Q: How does an antibody hold a patch where positively charged lysines lie beside aromatic and aliphatic side chains? Charges are costly to take out of water, while oily groups favor burial. The target is a bacterial coproporphyrinogen III oxidase: MLVYSFKILDGEEIFIKNSLILYMFDTLKWVNTLDKFRIKKNKGLYYHGSTYFEKNSIKKLKEIIFCWKNLFSEATENFEIEVLLDQNKEEYYIENHNKKEVVESLEKLIDLCNSAEKENKEIKCTKISIKLDNLK

The starting Fv, numbered sequentially along each chain, is: VH: QVQLVQSGAEVKKPGASVKVSCKASGYNFTNYYINWVRQAPGQGLEWMGEIEDNGVNKYYDEKFQGRVTMTRDTSISTAYMELSRLRSDDTAVYYCARSTIPGTLSFDYWGQGTTVTVSS VL: DIQMTQSPSFLSASVGDRVTITCRASQSIRDRLAWYQQKPEKAPKRLIYKASTLSSGVPSRFSGSGSGTEFTLTISSLQPEDFATYYCQQGAGYPYTFGQGTKLEIK

Predicted complex (target, then binder):
């Protein structure tokens, strides 16, 4: 199962479904981010490799995710998201989401941001594949 | 008490593969990266690649691309480096080393080294 | 690739001497420079990281300086246990690269 991992160094790690992050992806470009070398600055998530949210960017990330949580709270109990399969062929599929599960996932990310701010630490974000058993 | 303990010396023929293990203890293995560095007899240090804490992000020096595979097993706190299609100039001591927190990108703890000898 | 050039490649000195080893990068690496000490048949030991930060347990006679492209390792009063090979290493981009080494021998 494909997810984005959000991890505090020496601390908590949470997982958000790939489809949910992709749905919000363009809004994440409003957040300044870094690569691991902290030489190259970027906006939003790198498509490849890890993305780092430094201390000054965590508040902005949290504010954006909070807005998304509120927006998804207005959805129907179950709703659909289109997920791009192949950009060259413009192929996509419909993915079903449960509102409660989506809101809970975003609440976990908000809580992670709060923890990172308290500890004066960064958040590392990476696209990874995990086993279904690890989602519990 | 951070420690990296590597598997023992290996003698291989050209064309074979070798897999070196690196068992970590004394720290949280899932919070650090593992790098592999080799040293041919009488030569300097040569970086081979890095595997990140998640086991997904891997970066290899171009010289080894297609011949090297780096993996890690969190359940036993062990990293692995496998080098295939060995040649005589792959004879070296192979080290695993722990990368520090991003932003410093240096190797604070090293394994004892594993001698790999490739001879016909 | 970022090339790291050390000088000198070989240095002969006496106990008590002040020694300096220089490392030059082919492009700016800011402060992403580490120094290692390696004794025969032993793994390297990190002395300095971030150009000037002393690693834990390393004697204060070791110091590092520089930024950008020019870096220096200094041993203020050489001790018998300091005779070893020294390497610089850049951590600013892939591939990570080492200098060719400086062998420090007793005179």
């Amino acid at each position: 199962m494909l997810v984005y991992s959000f991890k505090i160094l020496d601390g908590e790690e949470i997982f958000i479904k790939n489809s949910l992050i992709l749905y919000m992806f363009d809004t994440l470009k409003w957040v300044n981010t870094l690569d691991k070398f902290r030489i190259k600055k970027n906006k939003g998530l790198y498509y490849h490799g890890s993305t780092y949210f430094e201390k000054n960017s965590i508040k902005k990330l949290k504010e954006i995710i909070f807005c998304w949580k509120n927006l998804f709270s207005e959805a129907t109990e179950n709703f659909e998201i289109e997920v791009l399969l192949d950009q060259n062929k413009e192929e996509y599929y419909i993915e079903n989401h449960n509102k409660k599960e989506v809101v809970e996932s975003l609440e976990k990310l908000i809580d992670l941001c709060n923890s990172a701010e308290k500890e004066n630490k960064e958040i590392k974000c990476t696209k990874i594949s995990i086993k279904l058993d690890n989602l519990k | 008490q951070v420690q990296l303990v590597q598997s023992g010396a290996e003698v291989k023929k050209p064309g074979a593969s070798v897999k070196v293990s690196c068992k970590a203890s004394g720290y949280n293995f899932t919070n650090y990266y593992i790098n592999w560095v080799r040293q041919a007899p009488g030569q300097g240090l040569e970086w081979m690649g890095e595997i990140e804490d998640n086991g997904v992000n891997k970066y290899y020096d171009e010289k080894f691309q297609g011949r090297v595979t780096m993996t890690r097993d969190t359940s036993i706190s062990t990293a692995y480096m496998e080098l295939s299609r060995l040649r005589s100039d792959d004879t070296a001591v192979y080290y695993c080393a722990r990368s520090t927190i991003p932003g410093t990108l240096s190797f604070d703890y090293w394994g004892q080294g594993t001698t790999v000898t490739v001879s016909s | 690739d970022i090339q790291m050039t050390q000088s000198p490649s070989f240095l002969s000195a006496s106990v008590g001497d002040r020694v300096t080893i220089t490392c030059r990068a082919s492009q700016s690496i800011r402060d992403r420079l580490a120094w290692y000490q390696q004794k025969p048949e032993k793994a390297p030991k990190r002395l300095i990281y971030k150009a000037s930060t002393l690693s834990s347990g390393v004697p204060s006679r070791f110091s590092g300086s520089g930024s950008g492209t020019e870096f220096t390792l200094t041993i203020s009063s050489l001790q018998p246990e300091d005779f070893a090979t020294y390497y610089c290493q850049q951590g600013a981009g892939y591939p990570y690269t080492f200098g060719q080494g400086t062998k420090l021998e007793i005179k």

A: It has to suit both kinds of chemistry at once. All structures and binding effects here are computed, not measured.

Q: The first candidate has VH N31R and VL Y96N. Asn31 hydrogen-bonds to target Lys7 and Asp10, and Tyr96 rests against target Phe37. Would it lose grip?

A: Yes, its predicted grip loosens greatly, and no reliable bound arrangement emerges. Removing a ring from beside Phe37 may hurt, but the two effects cannot be separated.

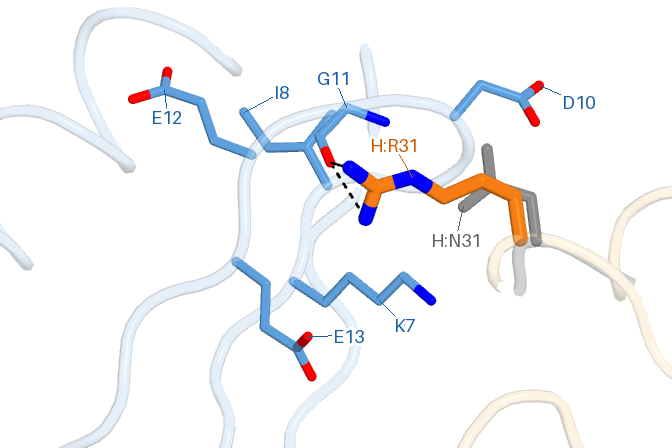
VH N31R near target Lys7 and Asp10, with the old side chain gray, the new one orange and target residues blue. In every panel, a dashed line is a polar contact in that particular model; the text goes by what most predictions agree on, which may be fewer bonds.

Q: Should I expect VH N31Y and E50Q with VL R32W to leave binding intact? Besides Asn31's bonds, this involves Glu50's salt bridge to target Lys36 and Arg32's hydrogen bond to the target's Phe37 backbone.

A: Expect a change, much for the worse, with the binder's placement uncertain. Neutralizing a partner of Lys36 is one possible cause.

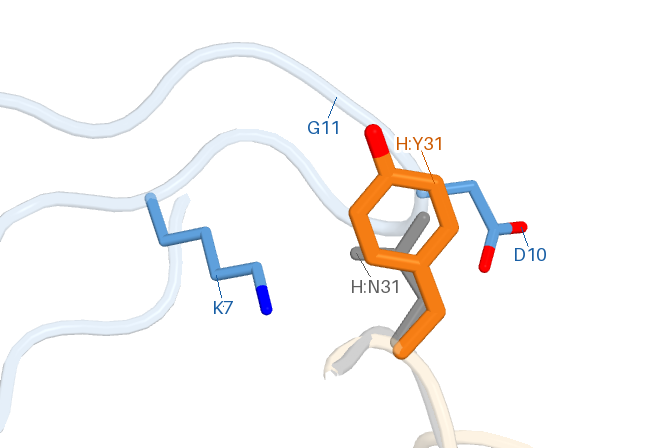
VH N31Y beside target Lys7, Asp10 and Gly11.

Q: VL R32K and G93S replace that arginine and a glycine that grazes target Phe37. Does this candidate hold on as well?

A: No, it is predicted to hold less well. Both new residues only brush Phe37, and the backbone bond is gone. Lysine may be a poor substitute for arginine's broad, flat end.

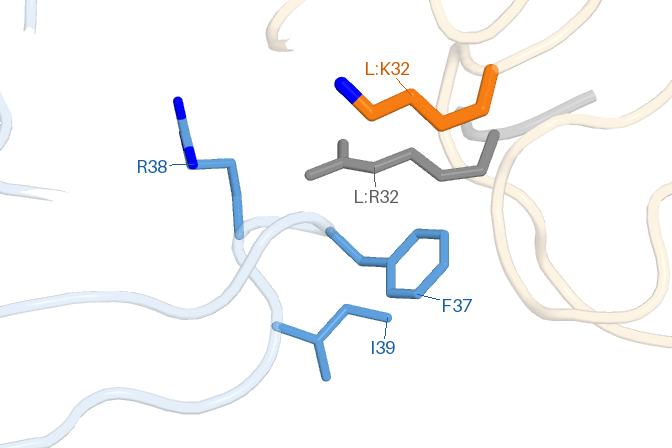
VL R32K with target Phe37, Arg38 and Ile39.

Q: VH Glu52 forms salt bridges with target Lys36 and Lys124, while VL Gly91 skims target Phe37. Would VH E52D with VL G91L loosen the grip?

A: Yes, severely in the prediction, which settles on no trustworthy structure. Aspartate may fall short of the lysines, or leucine may crowd the interface.

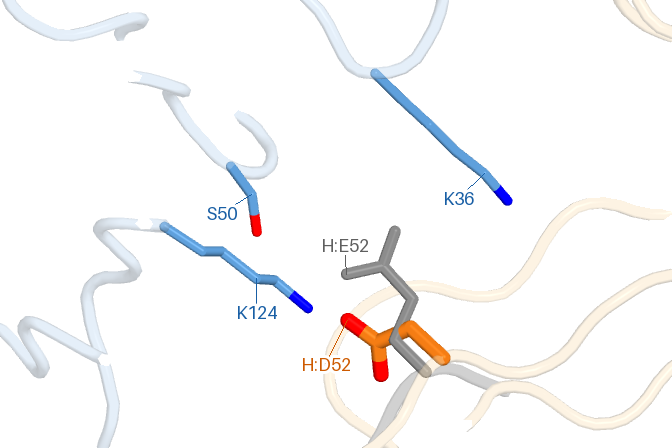
VH E52D among target Lys36, Ser50 and Lys124.

Q: Should VH Y33D and G103Y change binding? Tyr33 lies against target Lys36 and hydrogen-bonds to target Tyr52 and Lys124. Gly103 hardly reaches target Lys36 and Arg38.

A: Predicted binding changes for the better, making this the current lead. Asp33 forms a salt bridge with Lys36, while Tyr103 leans on Arg38 and hydrogen-bonds to target Glu122. VH Pro102 stops resting on Tyr52. The added charge pair, the added surface or both may outweigh the lost contacts.

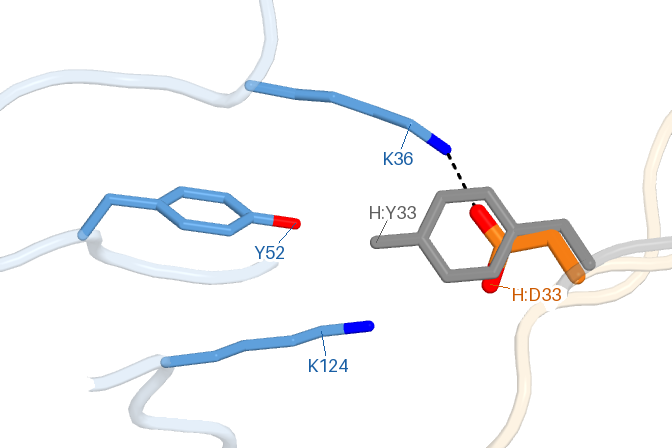
VH Y33D with target Lys36, Tyr52 and Lys124.

Q: With VH Y32N and VL G91A, does that lead hold on as well? Tyr32 hydrogen-bonds to target Asp10, and Gly91 still skims target Phe37.

A: Yes, about as well by prediction, so the lead stays. Asn32 has no lasting contact, and Ala91 remains at the fringe of Phe37. The bond to Asp10 seems dispensable.

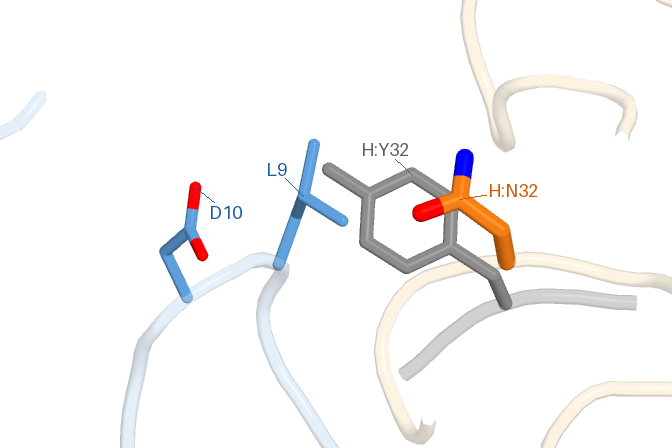
VH Y32N near target Leu9 and Asp10.

Q: Would VH N57D with VL R32L and G91A lose grip? Asn57 hydrogen-bonds to target Ser50, and Arg32 to the backbone of target Phe37, which Gly91 grazes.

A: Yes, the modelled grip loosens. Asp57 keeps the Ser50 bond and meets target Gly49, and VH Asn54 gains bonds to target Ser50 and Thr126. Ala91 still only grazes, however, and Leu32 loses steady contact, which may outweigh those gains.

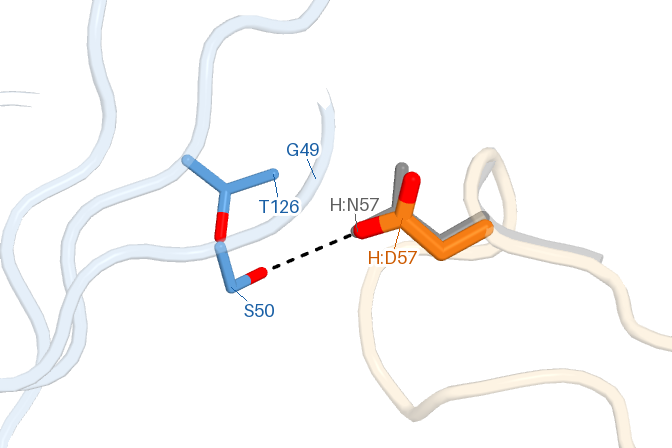
VH N57D with target Gly49, Ser50 and Thr126.

Q: Should VH Y32F and E52K leave binding intact? They replace the tyrosine bonded to target Asp10 and the glutamate bridging target Lys36 and Lys124.

A: Expect far weaker binding, with no dependable docking. A positive charge between those lysines probably repels them, though it is not tested alone.

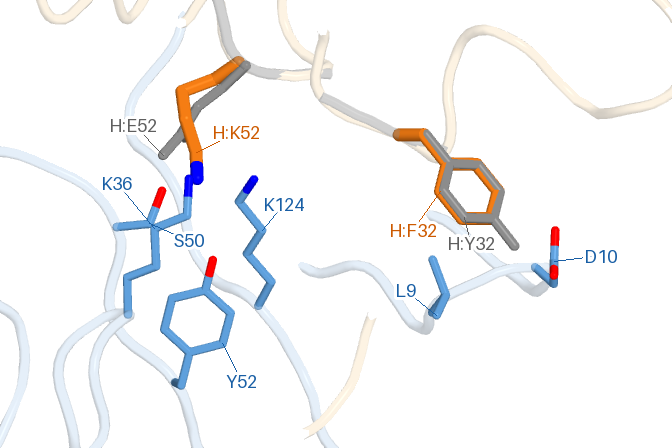
VH E52K and Y32F laid onto the current lead's pose, near target Asp10, Lys36 and Lys124.

Q: Take VH V56W and P102Y with VL Y94F. On the target, Val56 contacts Ile128, Pro102 brushes Arg38 and Glu122, and Tyr94 bonds to Lys36 and lies against Phe37. Does this hold as well?

A: Yes, the computed hold is about equal, and the lead stays. Trp56 covers Ile128 and target Ser129, Tyr102 meets target Leu9, and Phe94 contacts Lys36 and Phe37. Extra surface may offset the lost hydrogen bond.

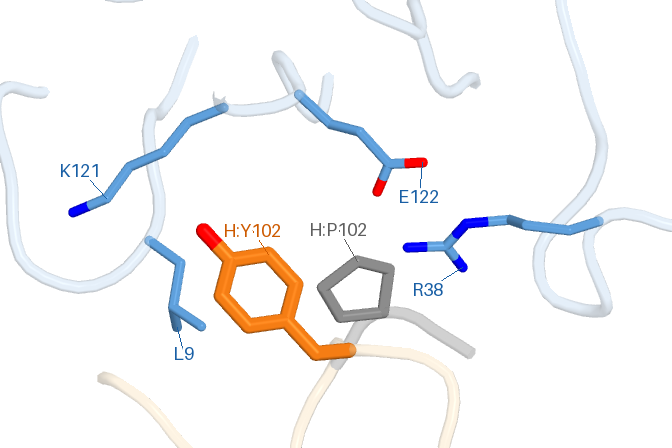
VH P102Y near target Leu9, Arg38 and Glu122.

Q: Would VH N31R with I101E lose grip? Asn31 now bonds to target Lys7, while Ile101 lightly touches target Leu9, Lys36 and Tyr52.

A: No, predicted grip stays about the same, and neither replacement is kept. Arg31 bonds to the target's Asp10 backbone, and Glu101 pairs with Lys36 and bonds to Tyr52, but VH Thr30 loses its backbone bond to Lys7. These changes may cancel. Since Arg31 is tolerated here, VL Y96N looks the likelier cause of the first candidate's decline.

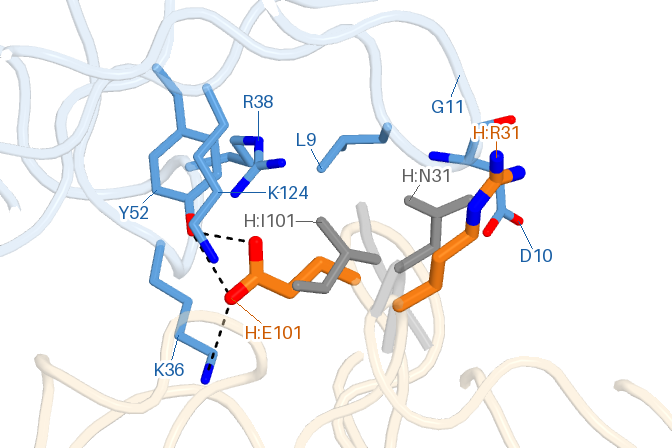
VH I101E and N31R with target Asp10, Lys36 and Tyr52.

Q: Should VH E50R and L105V change binding? Glu50 pairs with target Lys36, and Leu105 sits against that lysine and target Phe37.

A: Predicted binding becomes far worse, leaving no convincing complex. Reversing the charge beside Lys36 is a plausible reason, although the smaller valine may contribute.

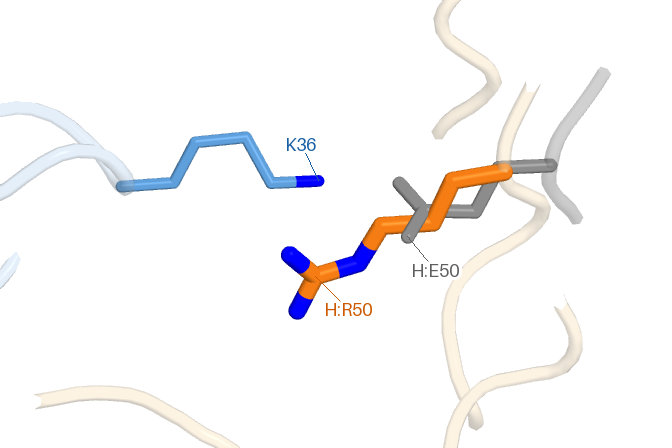
VH E50R beside target Lys36.

Q: Does a candidate with VH D33Q, E52G and N54M hold on as well? Asp33 pairs with target Lys36, Glu52 with Lys36 and Lys124, and Asn54 skirts the target around Ser50 and Thr126.

A: No, it is expected to hold far less well, and its contacts cannot be assigned. Removing both acids probably leaves the lysines poorly compensated.

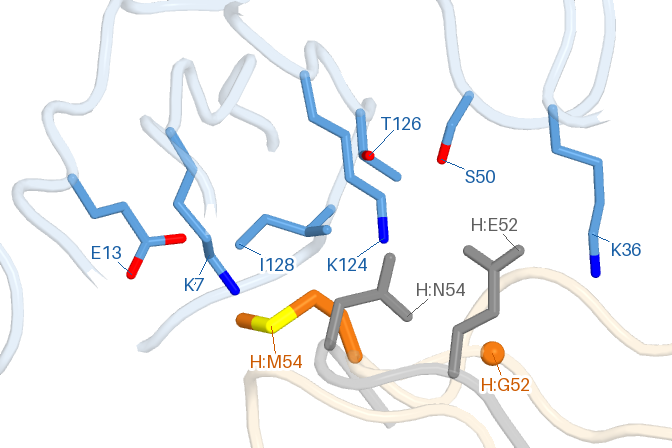
VH N54M and E52G near target Lys36, Lys124 and Thr126.

Q: Would VH E50Q, E52Y and D53Q loosen the grip? Both glutamates pair with target Lys36, Glu52 also with Lys124, and Asp53 with target Lys7 and Lys124.

A: Yes, the predicted loss is large, with no clear binding position. Neutral side chains can hydrogen-bond but cannot balance charge, which this patch appears to need.

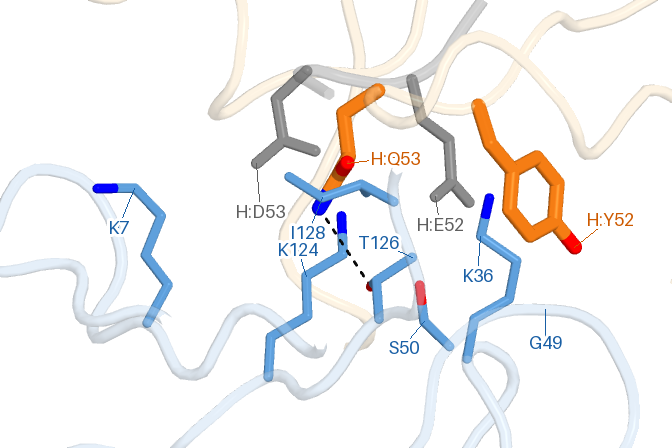
VH E52Y and D53Q among target Lys7, Lys36 and Lys124.

Q: Should VH T104L and L105Y with VL R32Y leave binding intact? Thr104 has no stable contact, Leu105 touches target Lys36 and Phe37, and Arg32 bonds to the Phe37 backbone.

A: Expect a change for the better, and this becomes the current lead. Tyr105 keeps leucine's contacts and adds a bond to the Lys36 backbone. Leu104 makes no steady contact, and VL Tyr32 only brushes target Phe37 and Arg38. VL Arg30 now bonds to the Phe37 backbone, perhaps covering for Arg32, and VH Asn54 bonds to target Thr126. No single replacement can be credited.

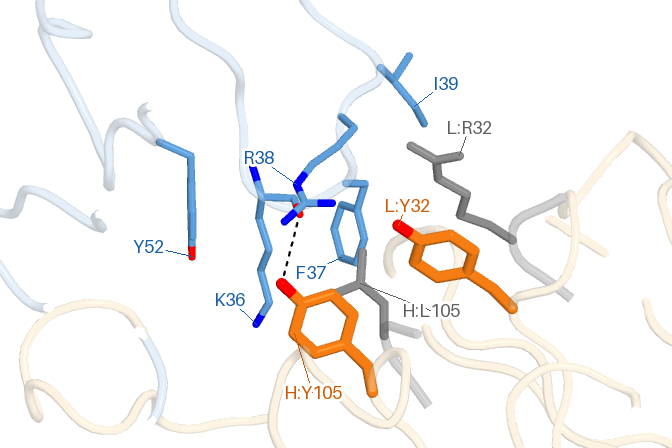
VH L105Y and VL R32Y with target Lys36, Phe37 and Arg38.

Q: VH Y105Q and VL Y32W replace those new tyrosines, one bonded to target Lys36 and the other brushing target Phe37. Does this candidate still hold as well?

A: Yes, and even better in the prediction, so both are kept. Gln105 lies along Lys36 without the backbone bond, Trp32 settles against Phe37, and VH Ile101 closes onto Lys36. The larger ring may cover Phe37 better, though its effect is not isolated. This suggests that tryptophan alone does not explain the second candidate's decline.

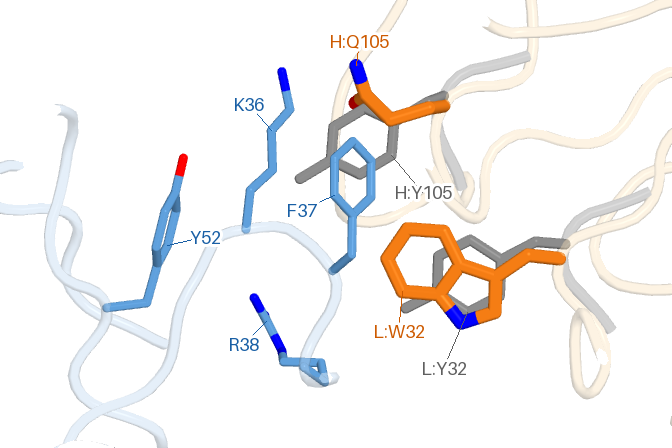
VH Y105Q and VL Y32W beside target Lys36 and Phe37.

Q: Which design is best overall?

A: This last one, predicted to bind far better than the start. It carries VH Y33D, G103Y, T104L and L105Q with VL R32W: VH: QVQLVQSGAEVKKPGASVKVSCKASGYNFTNYDINWVRQAPGQGLEWMGEIEDNGVNKYYDEKFQGRVTMTRDTSISTAYMELSRLRSDDTAVYYCARSTIPYLQSFDYWGQGTTVTVSS VL: DIQMTQSPSFLSASVGDRVTITCRASQSIRDWLAWYQQKPEKAPKRLIYKASTLSSGVPSRFSGSGSGTEFTLTISSLQPEDFATYYCQQGAGYPYTFGQGTKLEIK

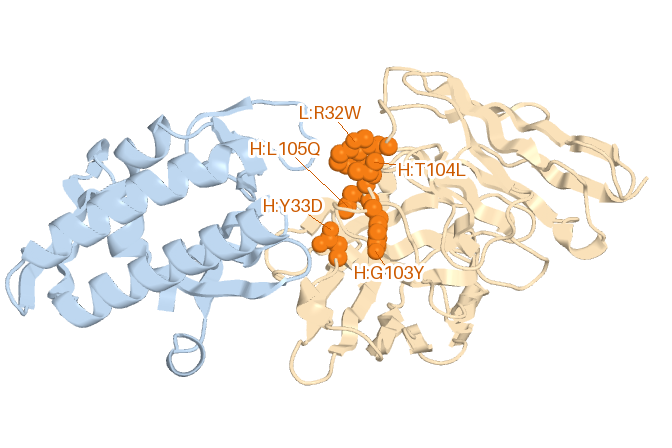
The final complex, with the target pale blue, the binder pale orange and side chains that differ from the start as orange spheres.

Q: What does this target want from a binder?

A: The predictions favor acids facing its lysines: VH Asp33, Glu50 and Glu52 around target Lys36, with Glu52 and Asp53 at Lys124 and Asp53 at Lys7. They also favor aromatic rings around target Phe37, supplied by VL Trp32, Tyr94 and Tyr96. VH Val56, Ile101 and Pro102 give nonpolar cover to target Ile128 and Leu9, but seem more tolerant of change.

Avoid neutralizing, reversing or shortening the central glutamates, since every candidate altering VH Glu50 or Glu52 is predicted to bind far worse, though always alongside other replacements. Candidates with lysine or leucine at VL 32, or asparagine at VL 96, are also disfavored. Extra contacts alone do not ensure better predicted binding.